The target was an HTH marR-type domain-containing protein from Listeriaceae.

Target sequence: MAGRYEIIAKSMSIVNRCGNTFKLNRLKEYGLGVGQLRYITTLYHHGGLSQDTIVKRFMVDKANVARHIQRLEDLGMIRREVDQTDKRKHLIYLTEKGQEVQPIIEETMKAWSGILTDGFTEEEREQLVHLLVRMAENAQNFQEEVSGDEGTE

Starting minibinder: MSPDERFLARVARELIAEFRRVVAEQGRVSEAELRRKARRVGFRFYVYGISYLPEAAAELRKLASENSPALQEEVDIFL

Predicted starting complex, target first:
């Protein structure tokens, strides 16, 4: 019989699929796909970021980042400025329209987390968060080992 | 303060303490190992969502910048 790893993968797939539907229903009126939400949230909290920084932070390929940035720009959610310290780089900022979406993203994420943890004790919620963070770190460490990324930062 | 805010405050303190231990290892371990440990702290700040808390992020940045450009580079990826 398949062990606990099959349960983990199946459970994460169900959570992601249902979560994507939940998020899309709340955000489609803004023209946003689920994959664009973390860009808005990141820019809301950090201000001017280059595409290279976003690539490193999200660990996704440059073409993927460029597509999401272009879509957000077309929607009027972000703007670009030339970096005063390196004129070959552009810094990406949220527009006022992009900033107005962030509270909706936050409410959506809080609502979804509440649905997922319904009936959990506070101790269970805290344990869940710690275990999920450990899984994320293990996944990132594995990816860095495969990429040979040691020492680049 | 809400239970979520208390939880995040506790995690932030623990991660800051861990970072201080990384700083204390300067001169005892390789720069590559220091960078790896600093990056790990920064990554946890990001995944827990603590990087979005201005006071916690500022404290980590200050500790990193006061100690070395290498440590600052690693945490800045996630802050």
């Amino acid at each position: 019989m398949a062990g606990r790893y099959e349960i983990i993968a199946k459970s994460m797939s169900i959570v992601n699929r249902c979560g994507n539907t939940f998020k899309l229903n709340r955000l489609k009126e803004y023209g946003l796909g689920v994959g664009q939400l973390r860009y808005i949230t990141t820019l809301y909290h950090h201000g001017g970021l280059s595409q290279d920084t976003i690539v490193k932070r999200f660990m996704v390929d440059k073409a993927n980042v460029a597509r999401h940035i272009q879509r957000l720009e077309d929607l009027g959610m972000i703007r670009r400025e030339v970096d005063q310290t390196d004129k070959r780089k552009h810094l990406i900022y949220l527009t006022e329209k992009g900033q107005e979406v962030q509270p909706i993203i936050e409410e959506t994420m809080k609502a979804w987390s509440g649905i997922l943890t319904d009936g959990f004790t506070e101790e269970e919620r805290e344990q869940l968060v710690h275990l999920l963070v450990r899984m994320a770190e293990n996944a990132q460490n594995f990816q860095e080992e495969v990429s040979g990324d040691e020492g680049t930062e | 303060m809400s239970p979520d805010e208390r939880f995040l405050a506790r995690v932030a303190r623990e991660l800051i303490a861990e970072f201080r231990r990384v700083v204390a290892e300067q001169g005892r371990v390789s720069e590559a190992e220091l960078r790896r440990k600093a990056r790990r702290v920064g990554f946890r700040f990001y995944v827990y969502g603590i990087s979005y808390l201005p006071e916690a992020a500022a404290e980590l940045r200050k500790l990193a910048s006061e100690n070395s450009p290498a440590l600052q580079e690693e945490v800045d990826i996630f802050l």

Every structure and effect described here was computed, and none was confirmed by experiment.

The first mutant, F7D in helix 1 of the binder, was predicted to weaken binding. Phe7 had rested against Glu126, Val129 and His130 of the target. Aspartate gave up that packing and put a negative charge beside Glu126, and the binder's Arg10 also lost its salt bridge to that glutamate. Lost nonpolar contact and charge repulsion probably both contributed, and the starting design remained the parent.

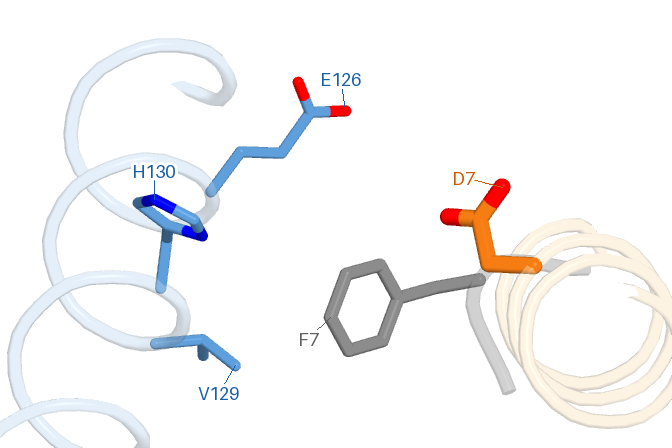
F7D beside target Glu126, Val129 and His130, with the old side chain in gray, the new one in orange and target residues in blue. The close-ups each come from a single predicted structure, whose polar contacts are dashed; the description keeps to bonds found in a majority of the models.

With V47L, in helix 2, predicted affinity rose. Valine had touched only the target's Val133, whereas leucine also reached Ala136, a contact that the binder's Phe43 relinquished. The longer aliphatic side chain seemed a better fit to this small hydrophobic patch on the target helix. The mutant became the new parent.

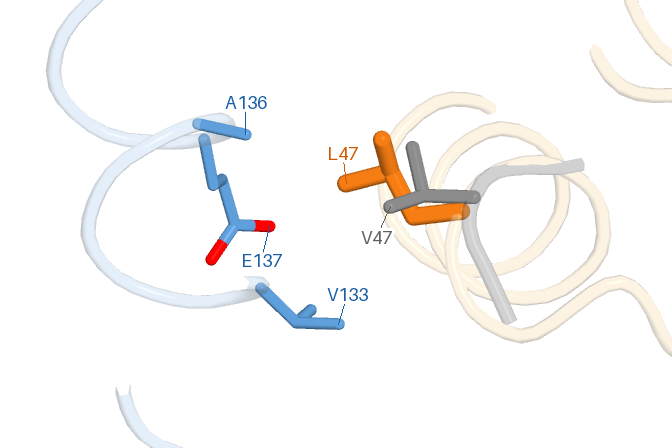
V47L with target Val133, Ala136 and Glu137.

Y52R, in a binder loop, was predicted to be deleterious and was dropped. The tyrosine had lain across the target's Thr41, His45 and His46. Arginine hydrogen-bonded to His45 and stayed against it but let go of the other residues, which suggested that broad coverage by a ring was worth more here than a new polar bond.

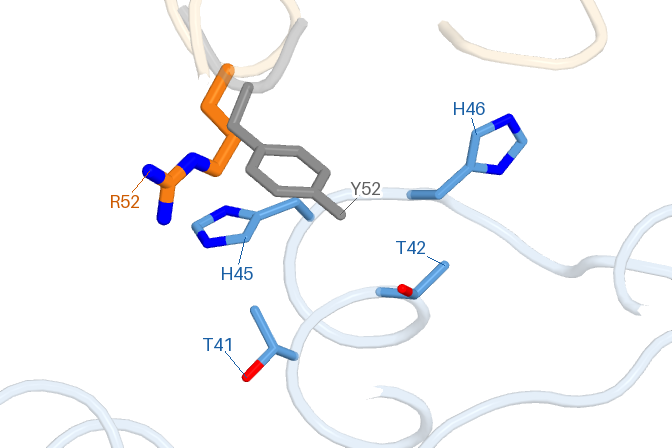
Y52R with target Thr41, Thr42, His45 and His46.

Predicted affinity fell sharply with F78L, in helix 4. Leucine preserved the backbone hydrogen bond to the target's Arg57 but lost the ring's contact with Met59. Farther away, the binder's Arg40 traded its salt bridge with target Glu137 for a hydrogen bond to Asn141, and binder Tyr48 no longer packed against target His130. The size of the penalty may have reflected this wider rearrangement as well as the missing ring. Phe78 was retained.

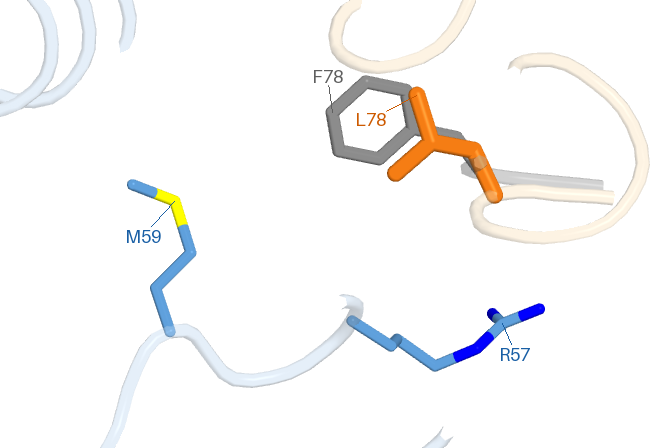
F78L with target Arg57 and Met59.

F43R, in helix 2, was predicted to strengthen binding. Phenylalanine had been sitting on a polar stretch of the target, against Glu137 and Gln140. Arginine hydrogen-bonded to Gln140 and Asn141 and formed a salt bridge with Glu144, so its guanidinium group apparently suited these amides and carboxylates better. The binder's Arg44 and Leu47 also settled against target Glu137, although binder Phe78 lost its backbone bond to target Arg57. The mutation was carried forward alongside V47L.

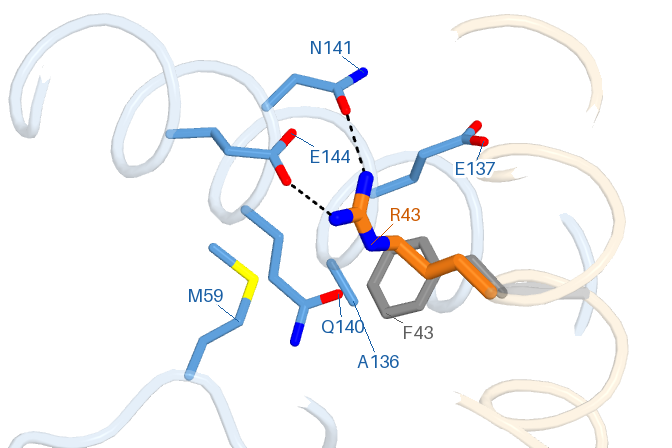
F43R with target Met59, Ala136, Glu137, Gln140, Asn141 and Glu144.

L47T was predicted to diminish binding. In this parent Leu47 spanned the target's Val133, Ala136 and Glu137, while the shorter, more polar threonine reached only Val133. Nearby, binder Arg43 lost its hydrogen bond to target Asn141, and binder Arg44 its packing against Glu137. Leucine, which may have helped seat this whole stretch of helix, stayed.

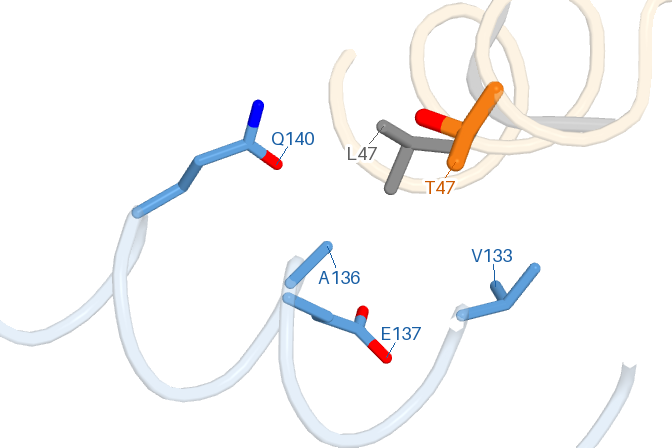
L47T with target Val133, Ala136, Glu137 and Gln140.

Back in helix 1, F7M was predicted to be neutral. Methionine covered the same target residues as phenylalanine, namely Glu126, Val129 and His130, so a large, flexible nonpolar side chain seemed able to stand in for the ring. New contacts from binder Pro3 to target Glu122 and from binder Ile77 to target Arg57 brought no evident advantage, and the parent kept Phe7.

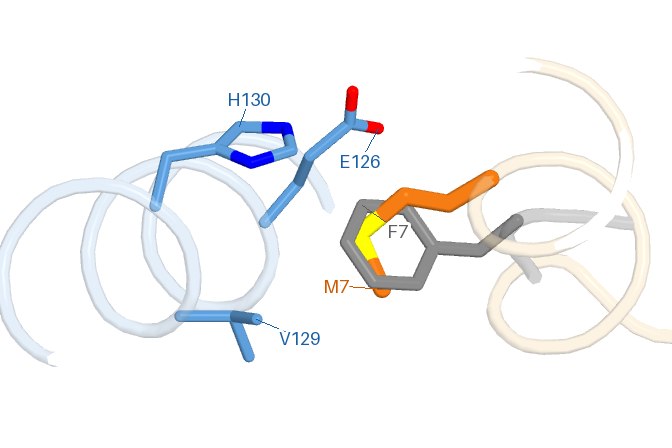
F7M with target Glu126, Val129 and His130.

The loop mutation Q26E left predicted affinity essentially unchanged and was not adopted. Neither glutamine nor glutamate made a lasting contact with the target, which probably explained why the added charge mattered so little.

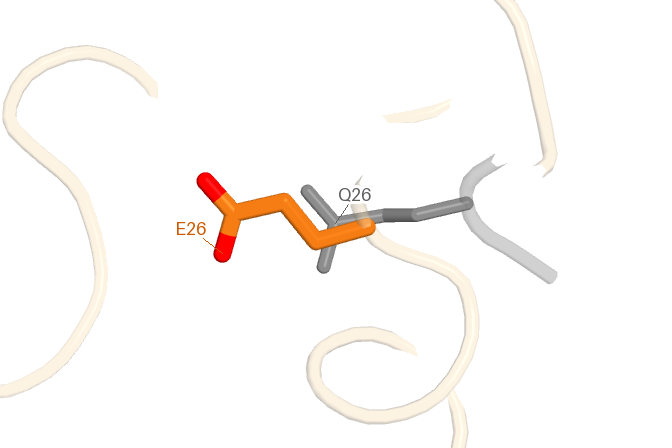
Q26E, with no target residue near enough to be drawn.

Predicted affinity decreased with L47A. Alanine held on to the target's Val133 but fell short of Ala136 and Glu137. The binder's Arg43 and Arg44 lost the same contacts as with threonine, and its Arg39 lost a salt bridge to target Glu144. Since alanine added no polar group, insufficient reach looked like the fault common to both substitutions. Leu47 was again retained.

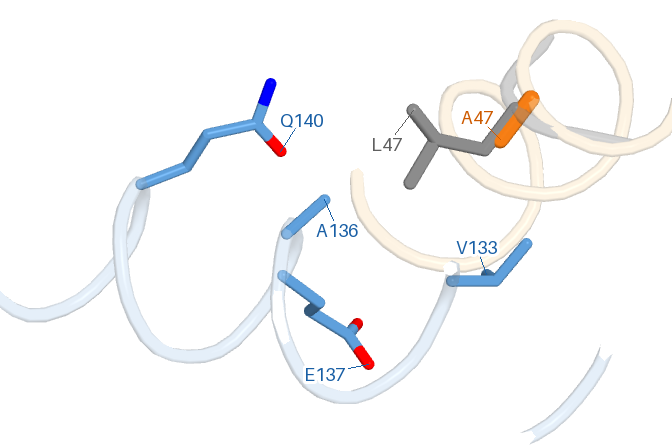
L47A with target Val133, Ala136, Glu137 and Gln140.

R39Y, in helix 2, was predicted to be beneficial. Arg39 had formed a salt bridge with the target's Glu144, and tyrosine replaced it with both a hydrogen bond and packing against the same residue. Binder Arg43 gained contact with target Glu137, while binder Arg40 lost its salt bridge there. With Arg43 already pairing with Glu144, a ring bearing a hydroxyl may have offered more than another positive charge. This mutant became the parent.

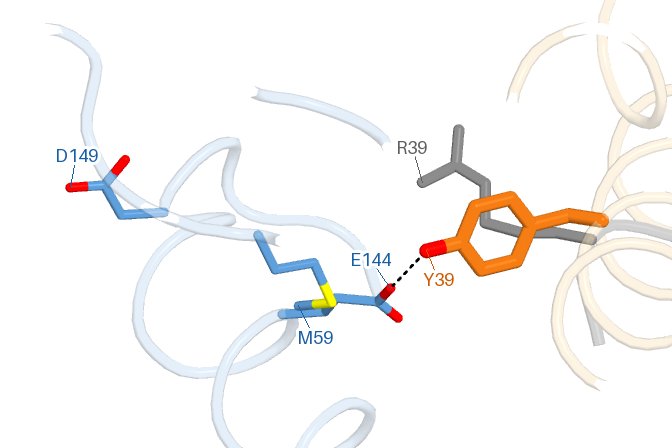
R39Y with target Met59, Glu144 and Asp149.

L47K was predicted to weaken binding greatly and was discarded. Lysine still touched the target's Ala136 but left Val133. The surrounding interface shifted too: binder Tyr39 abandoned target Glu144 for the backbone of Lys56, and binder Arg40 paired with Glu144 instead. A charged group was probably poorly tolerated on the hydrophobic patch, even with acidic target residues close by.

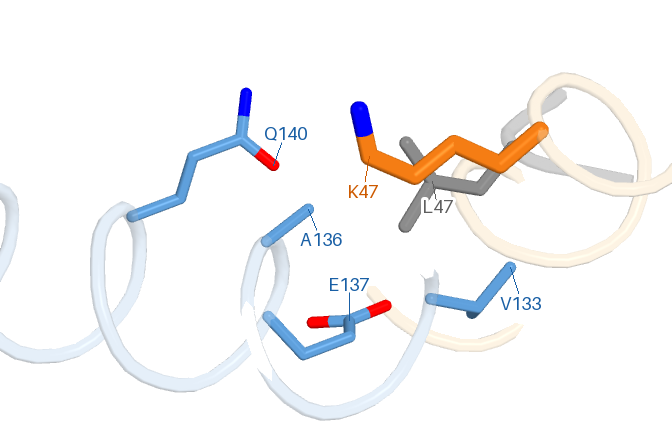
L47K with target Val133, Ala136, Glu137 and Gln140.

With R44K, also in helix 2, predicted affinity held steady. Lysine lay against the target's Glu137 as arginine had, but without the salt bridge. The binder's Arg43 picked up a bridge to that glutamate, which may have compensated. The parent kept Arg44.

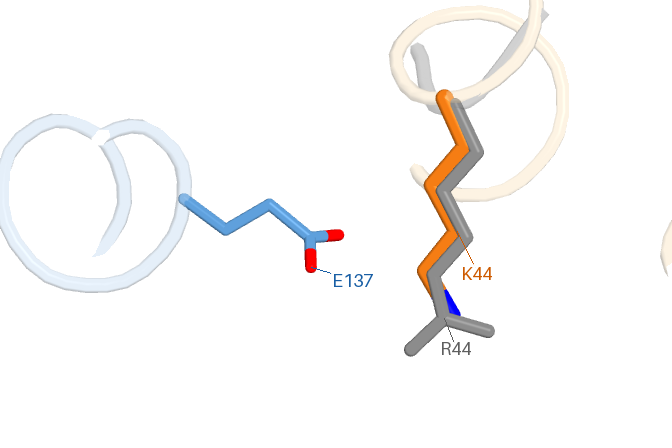
R44K with target Glu137.

F78E was predicted to diminish binding. In the current parent Phe78 leaned on the target's Arg57, and glutamate only grazed that residue, forming no salt bridge despite the opposite charge. Packing was also lost between binder Tyr46 and target Arg57, binder Ile77 and target Lys56, and binder Arg43 and target Glu137. The site seemed to need a broad surface more than a countercharge, and the mutation was set aside.

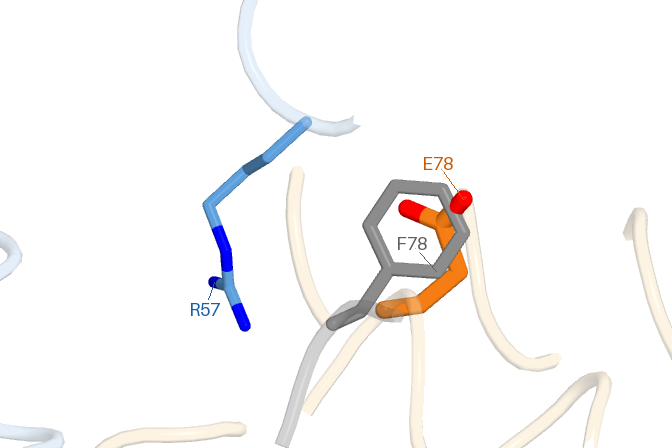
F78E with target Arg57.

I50V, in the loop after helix 2, was predicted to be neutral. Neither side chain engaged the target consistently, so trimming away a carbon had little to disturb at the interface. Ile50 stayed in place.

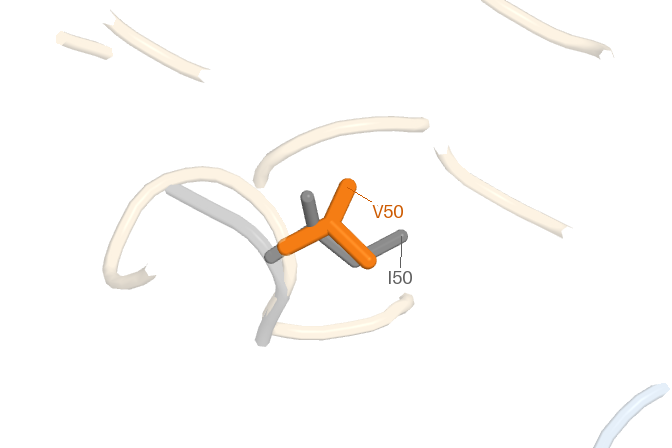
I50V, with no target residue within drawing range.

Predicted affinity fell with F78Q, and the parent was unchanged. Like glutamate, glutamine made only marginal contact with the target's Arg57, and binder Arg43 again lost its packing against target Glu137. Because a neutral side chain also suffered, negative charge alone was unlikely to explain the glutamate result. Together with the leucine mutant, these pointed to a preference for the aromatic ring.

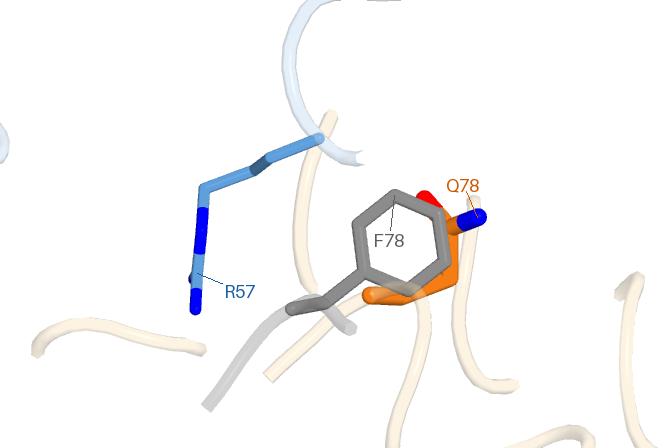
F78Q with target Arg57.

R43Y was predicted to be strongly deleterious. Tyrosine packed against the target's Met59, Glu137 and Gln140 but gave up arginine's hydrogen bond to Asn141 and salt bridge with Glu144. Binder Tyr39 also stopped packing against Glu144, and a restored backbone bond from binder Phe78 to target Arg57 did not make up the difference. As the earlier comparison with phenylalanine had suggested, charged and polar bonds appeared to count for more here than aromatic bulk. Arg43 was kept.

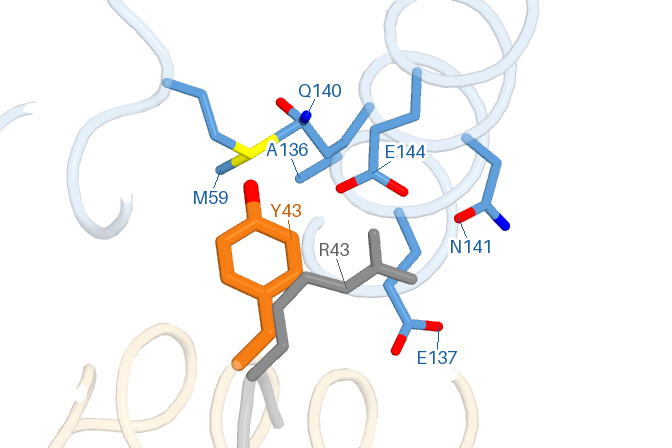
R43Y with target Met59, Ala136, Glu137, Gln140, Asn141 and Glu144.

At the binder's C terminus, L79N made no appreciable difference to predicted affinity and was not taken up. Leu79 had hydrogen-bonded through its backbone to the target's His46, whereas asparagine merely brushed His46 and Arg57. That terminal bond apparently contributed little.

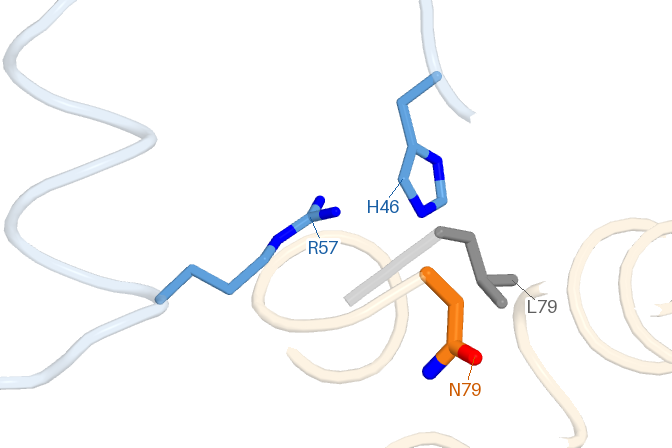
L79N with target His46 and Arg57.

D4L, in helix 1, was predicted to be neutral. Asp4 had sat near the like-charged Glu122 of the target. Leucine removed that pairing while scarcely touching the glutamate, and binder Pro3 came to rest against it. Any repulsion was presumably mild, and the parent retained Asp4.

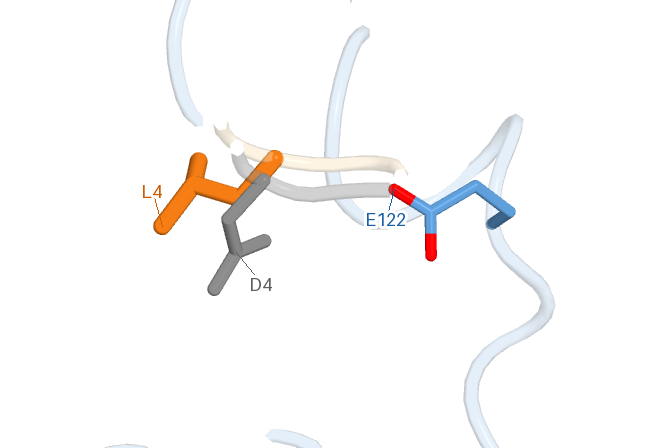
D4L with target Glu122.

F7Y was predicted to weaken binding. Tyrosine kept contact with the target's Glu126 and Val129 and added a hydrogen bond to the Glu126 backbone, but both it and the binder's Tyr48 lost their packing against target His130. Accommodating the hydroxyl may have pulled the ring away from the histidine, which phenylalanine and methionine had both covered. The mutation was not kept.

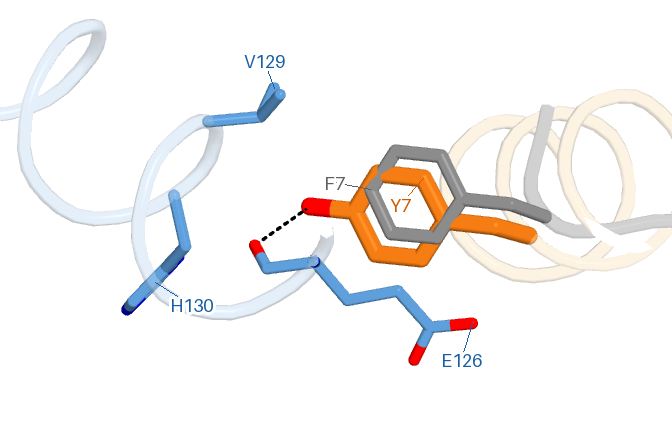
F7Y with target Glu126, Val129 and His130.

The best design overall combined V47L, F43R and R39Y, all in helix 2. Its predicted binding was far stronger than that of the starting design, and its interface was modelled with confidence.

Final sequence: MSPDERFLARVARELIAEFRRVVAEQGRVSEAELRRKAYRVGRRFYLYGISYLPEAAAELRKLASENSPALQEEVDIFL

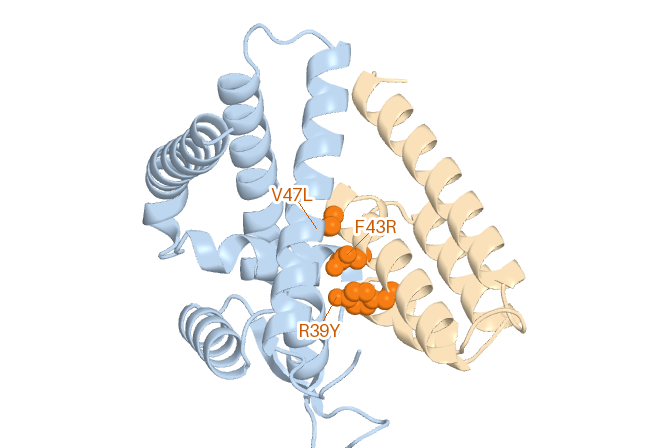
The whole final complex, with the target in pale blue, the binder in pale orange and the side chains changed by R39Y, F43R and V47L as orange spheres.

Taken together, the predictions favored a binder whose helix 2 matched the changing chemistry along the target helix from Val133 to Glu144. Position 47 called for a nonpolar side chain long enough to cover target Val133 and Ala136, with leucine preferred to smaller residues and especially to lysine. Toward the polar end, the predictions favored arginine over an aromatic residue at position 43, facing target Gln140, Asn141 and Glu144, and tyrosine at position 39 against Glu144. Position 44 accepted either arginine or lysine beside target Glu137.

Around that core, the predictions favored broad packing: phenylalanine or methionine at binder position 7 against target Glu126, Val129 and His130, tyrosine at 52 across target Thr41, His45 and His46, and phenylalanine at 78 against target Arg57. The binder's Arg10, Tyr46, Tyr48 and Ile77 also contacted the target but were never varied, while the substitutions tried at 4, 26, 50 and 79 made little predicted difference. The changes to avoid were putting a charge on the nonpolar patches, removing the ring at 78, and accepting a new hydrogen bond at 7 or 52 at the cost of existing packing.